The target was the ATP-dependent Clp protease adapter protein ClpS from Cyanobacteriota.

Target sequence: MSVETIERTTTSTIKKPAPRYRVLLHNDDFNSMEYVVESLIKVVPSLTMPQAVDIMMQAHTAGVALVITCAMEHAEFYSEGLCNLGLSSTIEPDE

Starting antibody Fv, numbered sequentially along each chain: VH: QVQLVQSGAEVKKPGASVKVSCKASGYSSSDYQYNWMRQAPGQGLEWMGWILRLYGYKKYADKFQGRVTFTLDTSISTAYMELSRLRSDDTAVYYCARTRVKKPEREYWGQGTLVTVSS VL: DVVMTQSPLSLPVTLGQPASISCRSSQSLLRTGGNSRLHWYLQKPGQSPQLLIYKASNRVSGVPDRFSGSGSGTDFTLKISRVEAEDVGVYYCMQNLKEPYTFGQGTKLEIK

Computed backbone of the complex, before any changes:
Amino acid sequence: MSVETIERTTTSTIKKPAPRYRVLLHNDDFNSMEYVVESLIKVVPSLTMPQAVDIMMQAHTAGVALVITCAMEHAEFYSEGLCNLGLSSTIEPDE
Amino acid sequence: QVQLVQSGAEVKKPGASVKVSCKASGYSSSDYQYNWMRQAPGQGLEWMGWILRLYGYKKYADKFQGRVTFTLDTSISTAYMELSRLRSDDTAVYYCARTRVKKPEREYWGQGTLVTVSS
Amino acid sequence: DVVMTQSPLSLPVTLGQPASISCRSSQSLLRTGGNSRLHWYLQKPGQSPQLLIYKASNRVSGVPDRFSGSGSGTDFTLKISRVEAEDVGVYYCMQNLKEPYTFGQGTKLEIK
Repeated sequence: MSVETIERTTTSTIKKPAPRYRVLLHNDDFNSMEYVVESLIKVVPSLTMPQAVDIMMQAHTAGVALVITCAMEHAEFYSEGLCNLGLSSTIEPDE
Repeated sequence: QVQLVQSGAEVKKPGASVKVSCKASGYSSSDYQYNWMRQAPGQGLEWMGWILRLYGYKKYADKFQGRVTFTLDTSISTAYMELSRLRSDDTAVYYCARTRVKKPEREYWGQGTLVTVSS
Repeated sequence: DVVMTQSPLSLPVTLGQPASISCRSSQSLLRTGGNSRLHWYLQKPGQSPQLLIYKASNRVSGVPDRFSGSGSGTDFTLKISRVEAEDVGVYYCMQNLKEPYTFGQGTKLEIK
């Protein structure tokens, strides 16, 4: 099915080389697999279904998964959105 | 108690395809993962990939990418593995194993299916 | 790929004596926020593999308590406190932290 597509949809108003941040999803033993996948797509609409499933499975198997790398304001927005839906998320500098 | 029953032994010629079935008894659950392994005669175990009941999402080991296809028929609780362009070194016992993603300790294996590839 | 190395590959043991099998991984198997993703299987003669120990040290329900697993990260050990005739077979360690999932070469336990 669809290949992973990592496209930059961030705003053209942000000047490079602004620091990039990684949005992380941590394992969640309480929410269903379906809820996690749906939440990922809702908060980060650039994710495809295969990408969201892969992220959810990676969080399960490895304890943490990379959701997306983006500018700080977007990373904060995504991580807060995931947390507001009851998921566990943090951000960290990409480097 | 869960039982996984696999289809019977097969003898195939090089270049053919084989499709092995793995039927699970008992309840159906959305968080099931089926893993496929094989074991050549006198050898160890080799992981081939998995298929997740959720959305039918699947991963293949790179070695088998392009030759193997996993499918599920959830209406009859049956997983399938098809391996194409068979070679003599594909001779092995093929196993399915089913687990719950969130309860990996509940893992059940099928009895294995011998596939012999010979001319 | 994560390489799993078992030793010994052949393990003759006298009934009633202890046995110990080592497994080493080429990369840490420690899951973030959790246990090591290392599991032990026994394949008895003529049978399918069966899970004995999951996440390094947890016995599957029904597995006798003479089996114990230990270790974390890269070095793991399976111990049998007193070997019984039914323990004969090939023991495999397996990791499912990183794809492809990989097995050790197997340790054949035999009664001498």

All structures and binding outcomes were computed predictions rather than measurements.

Introduced into the starting design, heavy-chain L52->V + V101->N + K102->Q produced a loss in predicted binding. L52 in CDR-H2 and V101 in CDR-H3 had both rested against target M33 and M57, while neighbouring K102 hydrogen-bonded to the backbone of target N31. The mutant could not be placed reliably, so reduced hydrophobic cover of the methionines was only a possible cause.

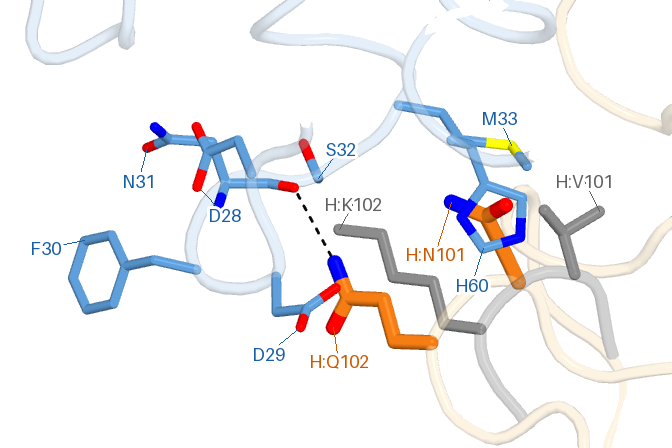
Heavy-chain V101->N + K102->Q near target N31, M33 and H60, with old side chains gray, new ones orange and target residues blue. In every panel, a dashed line is a polar contact in that particular model; the text goes by what most predictions agree on, which may be fewer bonds.

Judged against the starting design, heavy-chain S30->Y + D31->I + L54->V conferred diminished predicted binding. In CDR-H1, S30 had made no stable contact and D31 only grazed target M33, whereas L54 in CDR-H2 lay against target M33 and E34. The mutant's binding mode was uncertain, and no single substitution could be blamed.

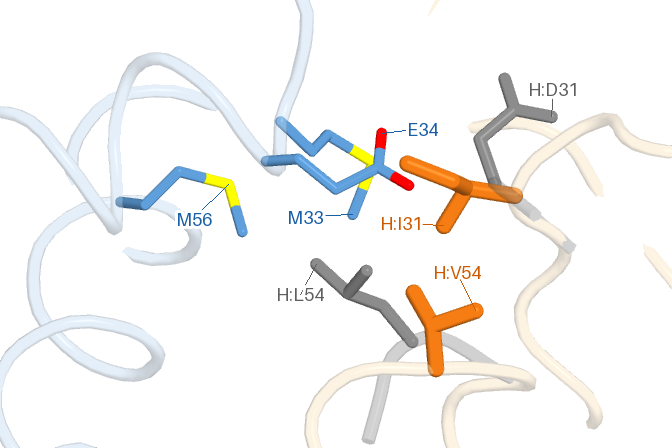
Heavy-chain D31->I + L54->V, overlaid on the earlier pose, near target M33, E34 and M56.

The heavy-chain L52->K change seemed to hurt modelled binding. No dependable complex emerged, but a charged lysine probably suited the nonpolar surface of target M33 and M57 less well than leucine had.

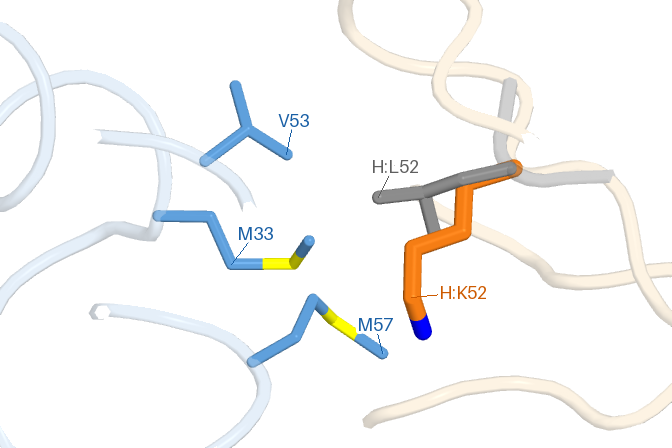
Heavy-chain L52->K, overlaid on the earlier pose, near target M33, V53 and M57.

The predicted binding outcome for heavy-chain Q33->M, compared with the starting design, was a wash. Either side chain at this CDR-H1 position only brushed target M57. Heavy-chain D31 gained a hydrogen bond to the backbone of target M33, while heavy-chain V101 lost contact with target M57. The substitution was not kept.

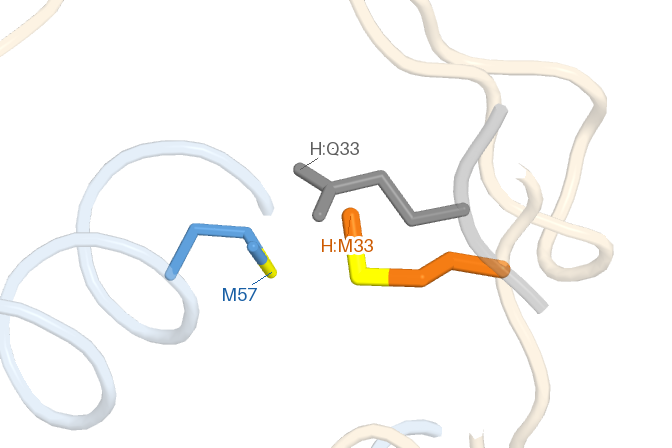
Heavy-chain Q33->M beside target M57.

In the next mutant, heavy-chain R53->E raised predicted binding and was carried forward. Neither residue at this CDR-H2 position steadily touched the target, and heavy-chain L52 lost its packing against target M33. The contacts did not explain why reversing the charge helped.

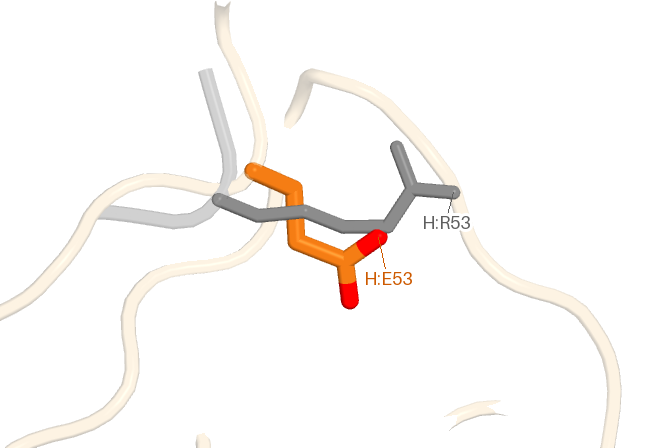
Heavy-chain R53->E, with no target residue close enough to be drawn.

Introduced into the best design so far, heavy-chain Y55->F + K102->L produced a loss in computed binding. In CDR-H2, phenylalanine still met target M49 but lacked the hydroxyl for tyrosine's hydrogen bond to target E34. In CDR-H3, leucine leaned on target H60, whereas lysine had hydrogen-bonded to the backbone of target D28 and N31. Either loss of polar contact could have been responsible.

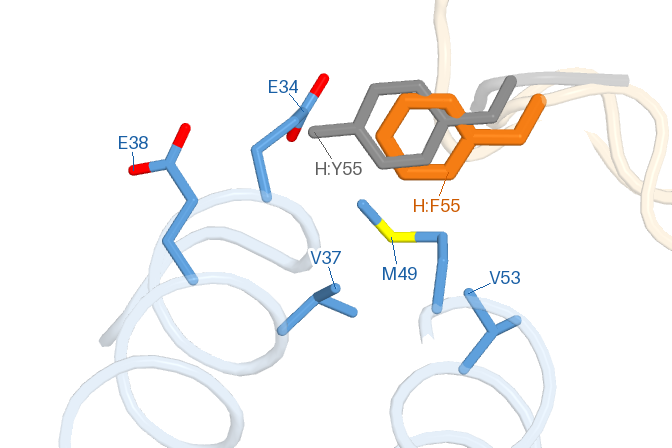
Heavy-chain Y55->F near target E34, V37 and M49.

Judged against the best design so far, light-chain R37->W conferred weaker predicted binding. This CDR-L1 arginine had only skimmed target H60 and T61, while tryptophan packed against both. The added contact did not account for the loss.

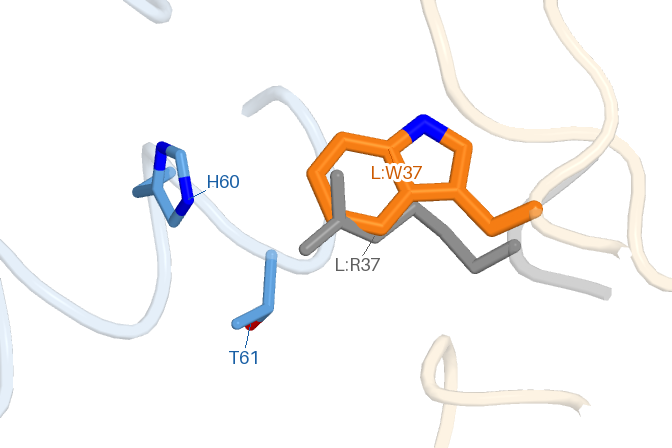
Light-chain R37->W beside target H60 and T61.

The light-chain R31->Q change seemed to help modelled binding and was retained. Glutamine in CDR-L1 kept the hydrogen bonds to the backbone of target H60 and T61 and the packing against A62 and G63, but no longer reached target N27. Light-chain R37 settled against target T61, and heavy-chain L52 regained target M33. A shorter, neutral donor apparently satisfied this stretch of backbone without needing arginine's charge.

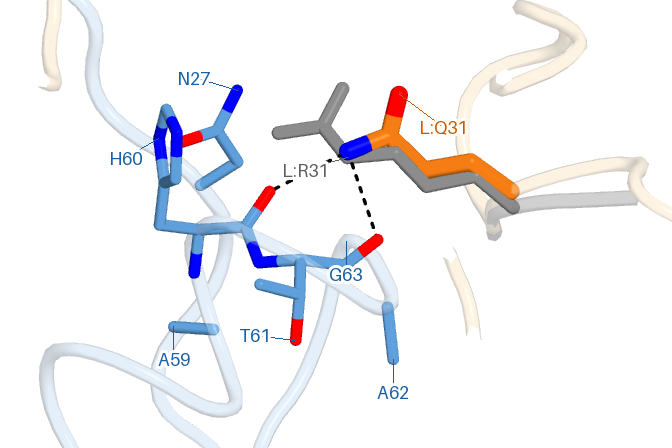
Light-chain R31->Q near target N27, H60, T61 and A62.

The predicted outcome for heavy-chain L52->M, relative to the best design so far, was a large loss of binding. Methionine still contacted target M33 and M57, but heavy-chain K102 lost its hydrogen bond to the backbone of target N31. Leucine's branched shape may have mattered as well as its hydrophobicity, although the contacts hardly explained so large an effect.

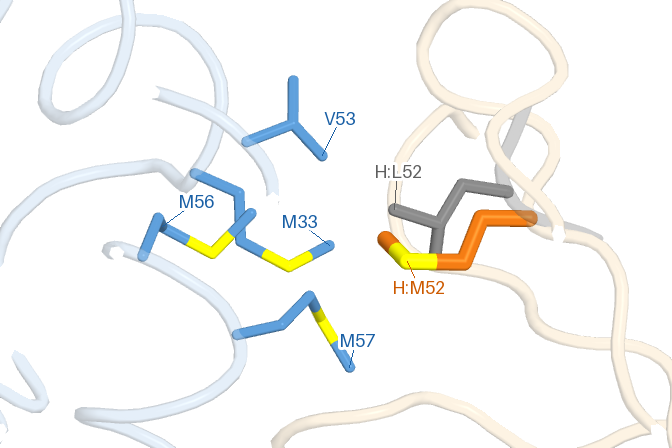
Heavy-chain L52->M among target M33, V53, M56 and M57.

Together, heavy-chain D31->H + light-chain T32->Y lowered predicted binding. Histidine, like aspartate, only grazed target S32 and M33. The CDR-L1 tyrosine preserved threonine's contacts and added target H26, while light-chain R37 lost its packing against target T61. The larger ring may have disturbed the loop, but its effect was not isolated.

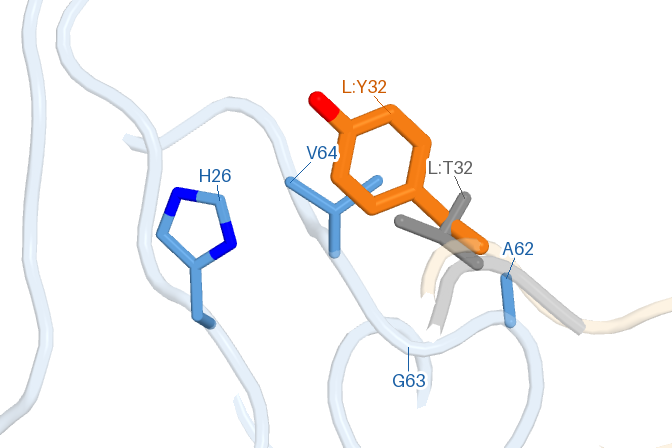
Light-chain T32->Y near target H26, A62, G63 and V64.

Introduced into the best design so far, heavy-chain S30->W + D31->R + Y32->E produced a large loss in predicted binding. All three original CDR-H1 residues had lain at the fringe of the interface around target M33. The substitutions altered both bulk and charge there, but without a reliable model the cause remained unresolved.

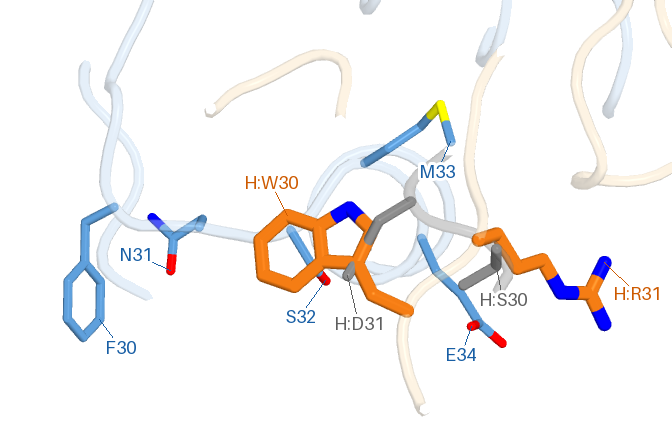
Heavy-chain S30->W + D31->R near target S32, M33 and E34.

Judged against the best design so far, heavy-chain Y32->A alone conferred greatly diminished computed binding. Both residues made only marginal contact with target M33. Heavy-chain D31 gained packing against that methionine, and light-chain R37 traded contact with target T61 for a hydrogen bond to target H60. These shifts did not explain the loss, and the ring may instead have supported the antibody's own loops.

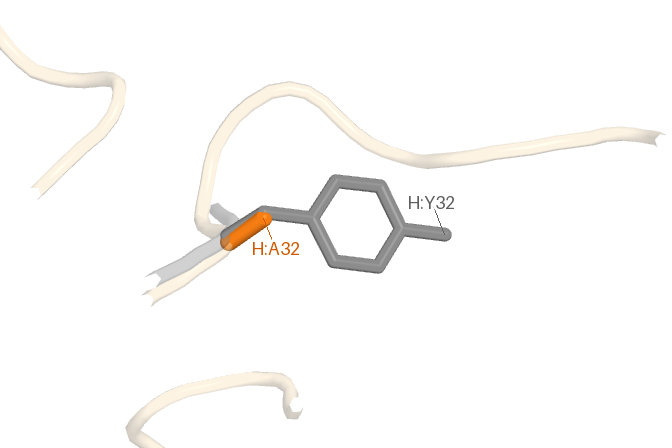
Heavy-chain Y32->A, with no target residue near enough to be shown.

The combination heavy-chain V101->T + light-chain Q31->Y + light-chain R37->Y seemed to hurt predicted binding severely. The valine had covered target M33, M57 and H60, the glutamine had bonded to the backbone of target H60 and T61, and the arginine had rested on T61. A new hydroxyl and two bulky rings may have disrupted this patch, but the mutant's placement was too uncertain to tell.

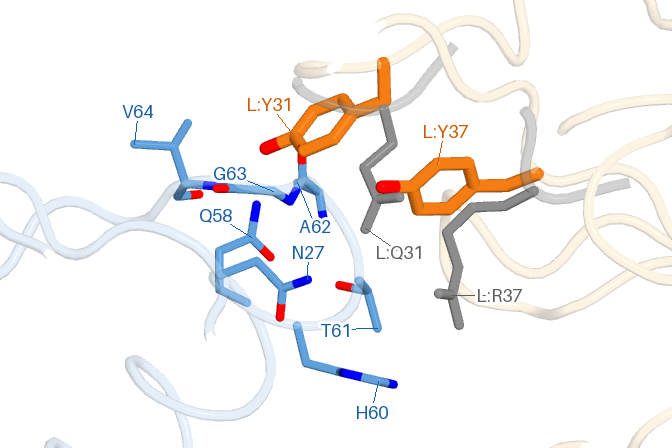
Light-chain Q31->Y + R37->Y, overlaid on the earlier pose, near target H60, T61 and A62.

The modelled binding outcome for light-chain T32->S, compared with the best design so far, was a wash, and threonine stayed. Serine preserved the main-chain hydrogen bond with target A62 and the packing against target G63 and V64, suggesting that threonine's methyl group contributed little.

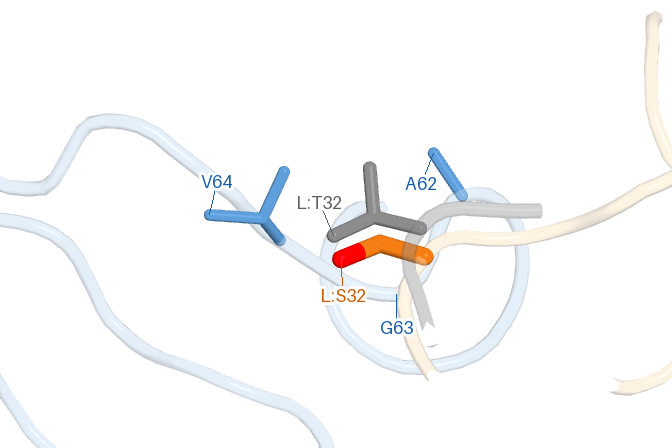
Light-chain T32->S beside target A62, G63 and V64.

Next, heavy-chain D31->E + light-chain L29->V raised predicted binding, and both were kept. Where aspartate had only brushed target S32 and M33, the longer glutamate packed against both and hydrogen-bonded to the M33 backbone. Light-chain position 29 in CDR-L1 made no stable target contact before or after. Greater reach was a plausible explanation, though neither substitution was tested alone.

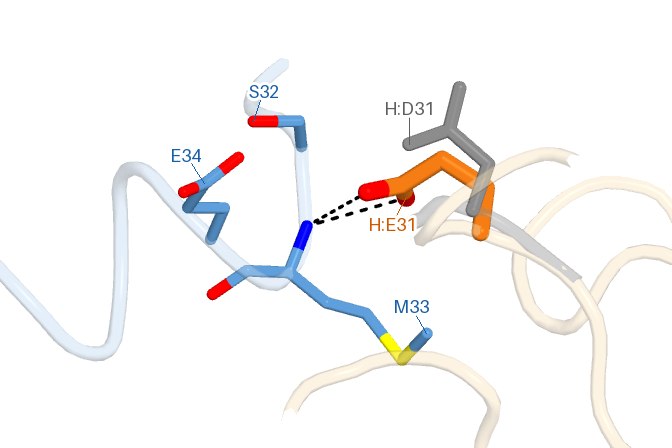
Heavy-chain D31->E near target S32, M33 and E34.

Introduced into the best design so far, heavy-chain K58->P + light-chain N96->S + light-chain L97->Y produced a gain in predicted binding, and all three were adopted. In CDR-L3, tyrosine lay against target A62, which leucine had by then only skimmed, and serine, like asparagine, grazed target T61. Heavy-chain position 58 in CDR-H2 remained without steady contact. Heavy-chain Y55 gained target V37, while heavy-chain E31 lost its contacts with target M33 and light-chain Q31 lost target G63. The gain could have reflected the new packing or a loop stiffened by proline.

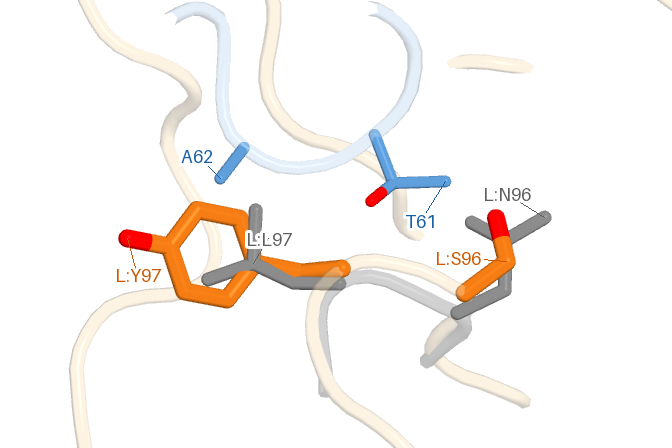
Light-chain N96->S + L97->Y beside target T61 and A62.

Judged against the best design so far, heavy-chain K102->L + light-chain Q31->R conferred much weaker predicted binding. Leucine again gained target H60 but could not replace lysine's hydrogen bonds to the backbone of target D28 and N31. Arginine added packing against target T61 and G63 but lost the bond to the T61 backbone, and heavy-chain L52 lost target M33. Extra packing apparently failed to compensate for the missing hydrogen bonds, although the two substitutions' shares were unknown.

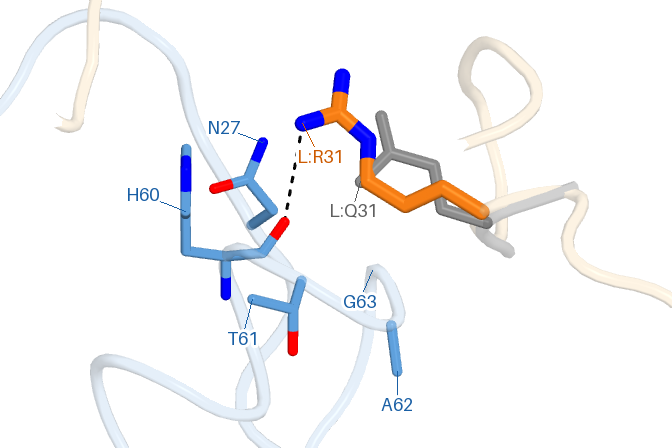
Light-chain Q31->R near target H60, T61, A62 and G63.

The best design overall carried heavy-chain D31->E + R53->E + K58->P and light-chain L29->V + R31->Q + N96->S + L97->Y. Its interface was modelled with confidence, and its predicted binding was far better than that of the starting design.

Final sequence: VH: QVQLVQSGAEVKKPGASVKVSCKASGYSSSEYQYNWMRQAPGQGLEWMGWILELYGYPKYADKFQGRVTFTLDTSISTAYMELSRLRSDDTAVYYCARTRVKKPEREYWGQGTLVTVSS VL: DVVMTQSPLSLPVTLGQPASISCRSSQSVLQTGGNSRLHWYLQKPGQSPQLLIYKASNRVSGVPDRFSGSGSGTDFTLKISRVEAEDVGVYYCMQSYKEPYTFGQGTKLEIK

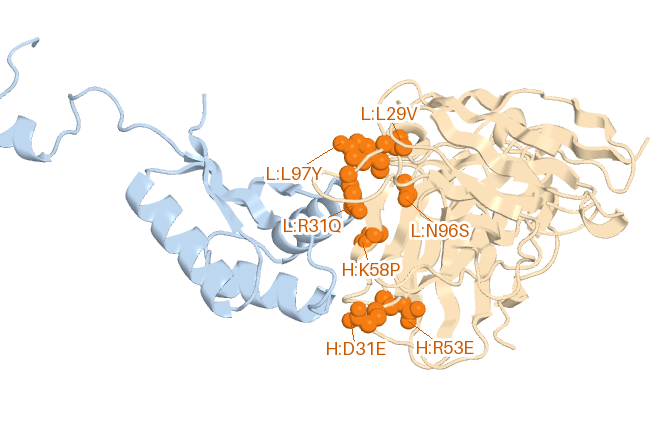
The final complex, with the target pale blue, the binder pale orange and side chains that differ from the start as orange spheres.

Overall, the predictions favored a binder that covered target M33 and M57 with well-fitting nonpolar side chains, supplied by heavy-chain W50, L52, L54 and V101. The aromatic heavy-chain Y55 and Y57 extended this cover over target V37, M49, P50 and V53, with Y57 also hydrogen-bonding to target D54. Around this core, the favored designs bonded to the target backbone, through a lysine at heavy-chain 102 for target D28 and N31 and a neutral glutamine at light-chain 31 for target H60 and T61. A small threonine or serine at light-chain 32 suited target A62 to V64, with light-chain Y97 alongside.

The predictions also favored glutamate at heavy-chain 53 and tyrosine at heavy-chain 32, despite little or no direct contact. They argued against lysine or methionine at heavy-chain 52, alanine at heavy-chain 32 and tryptophan at light-chain 37. Less directly, the combined mutants cautioned against adding bulky rings elsewhere in CDR-L1 or removing the hydrogen-bonding groups of heavy-chain Y55 and K102.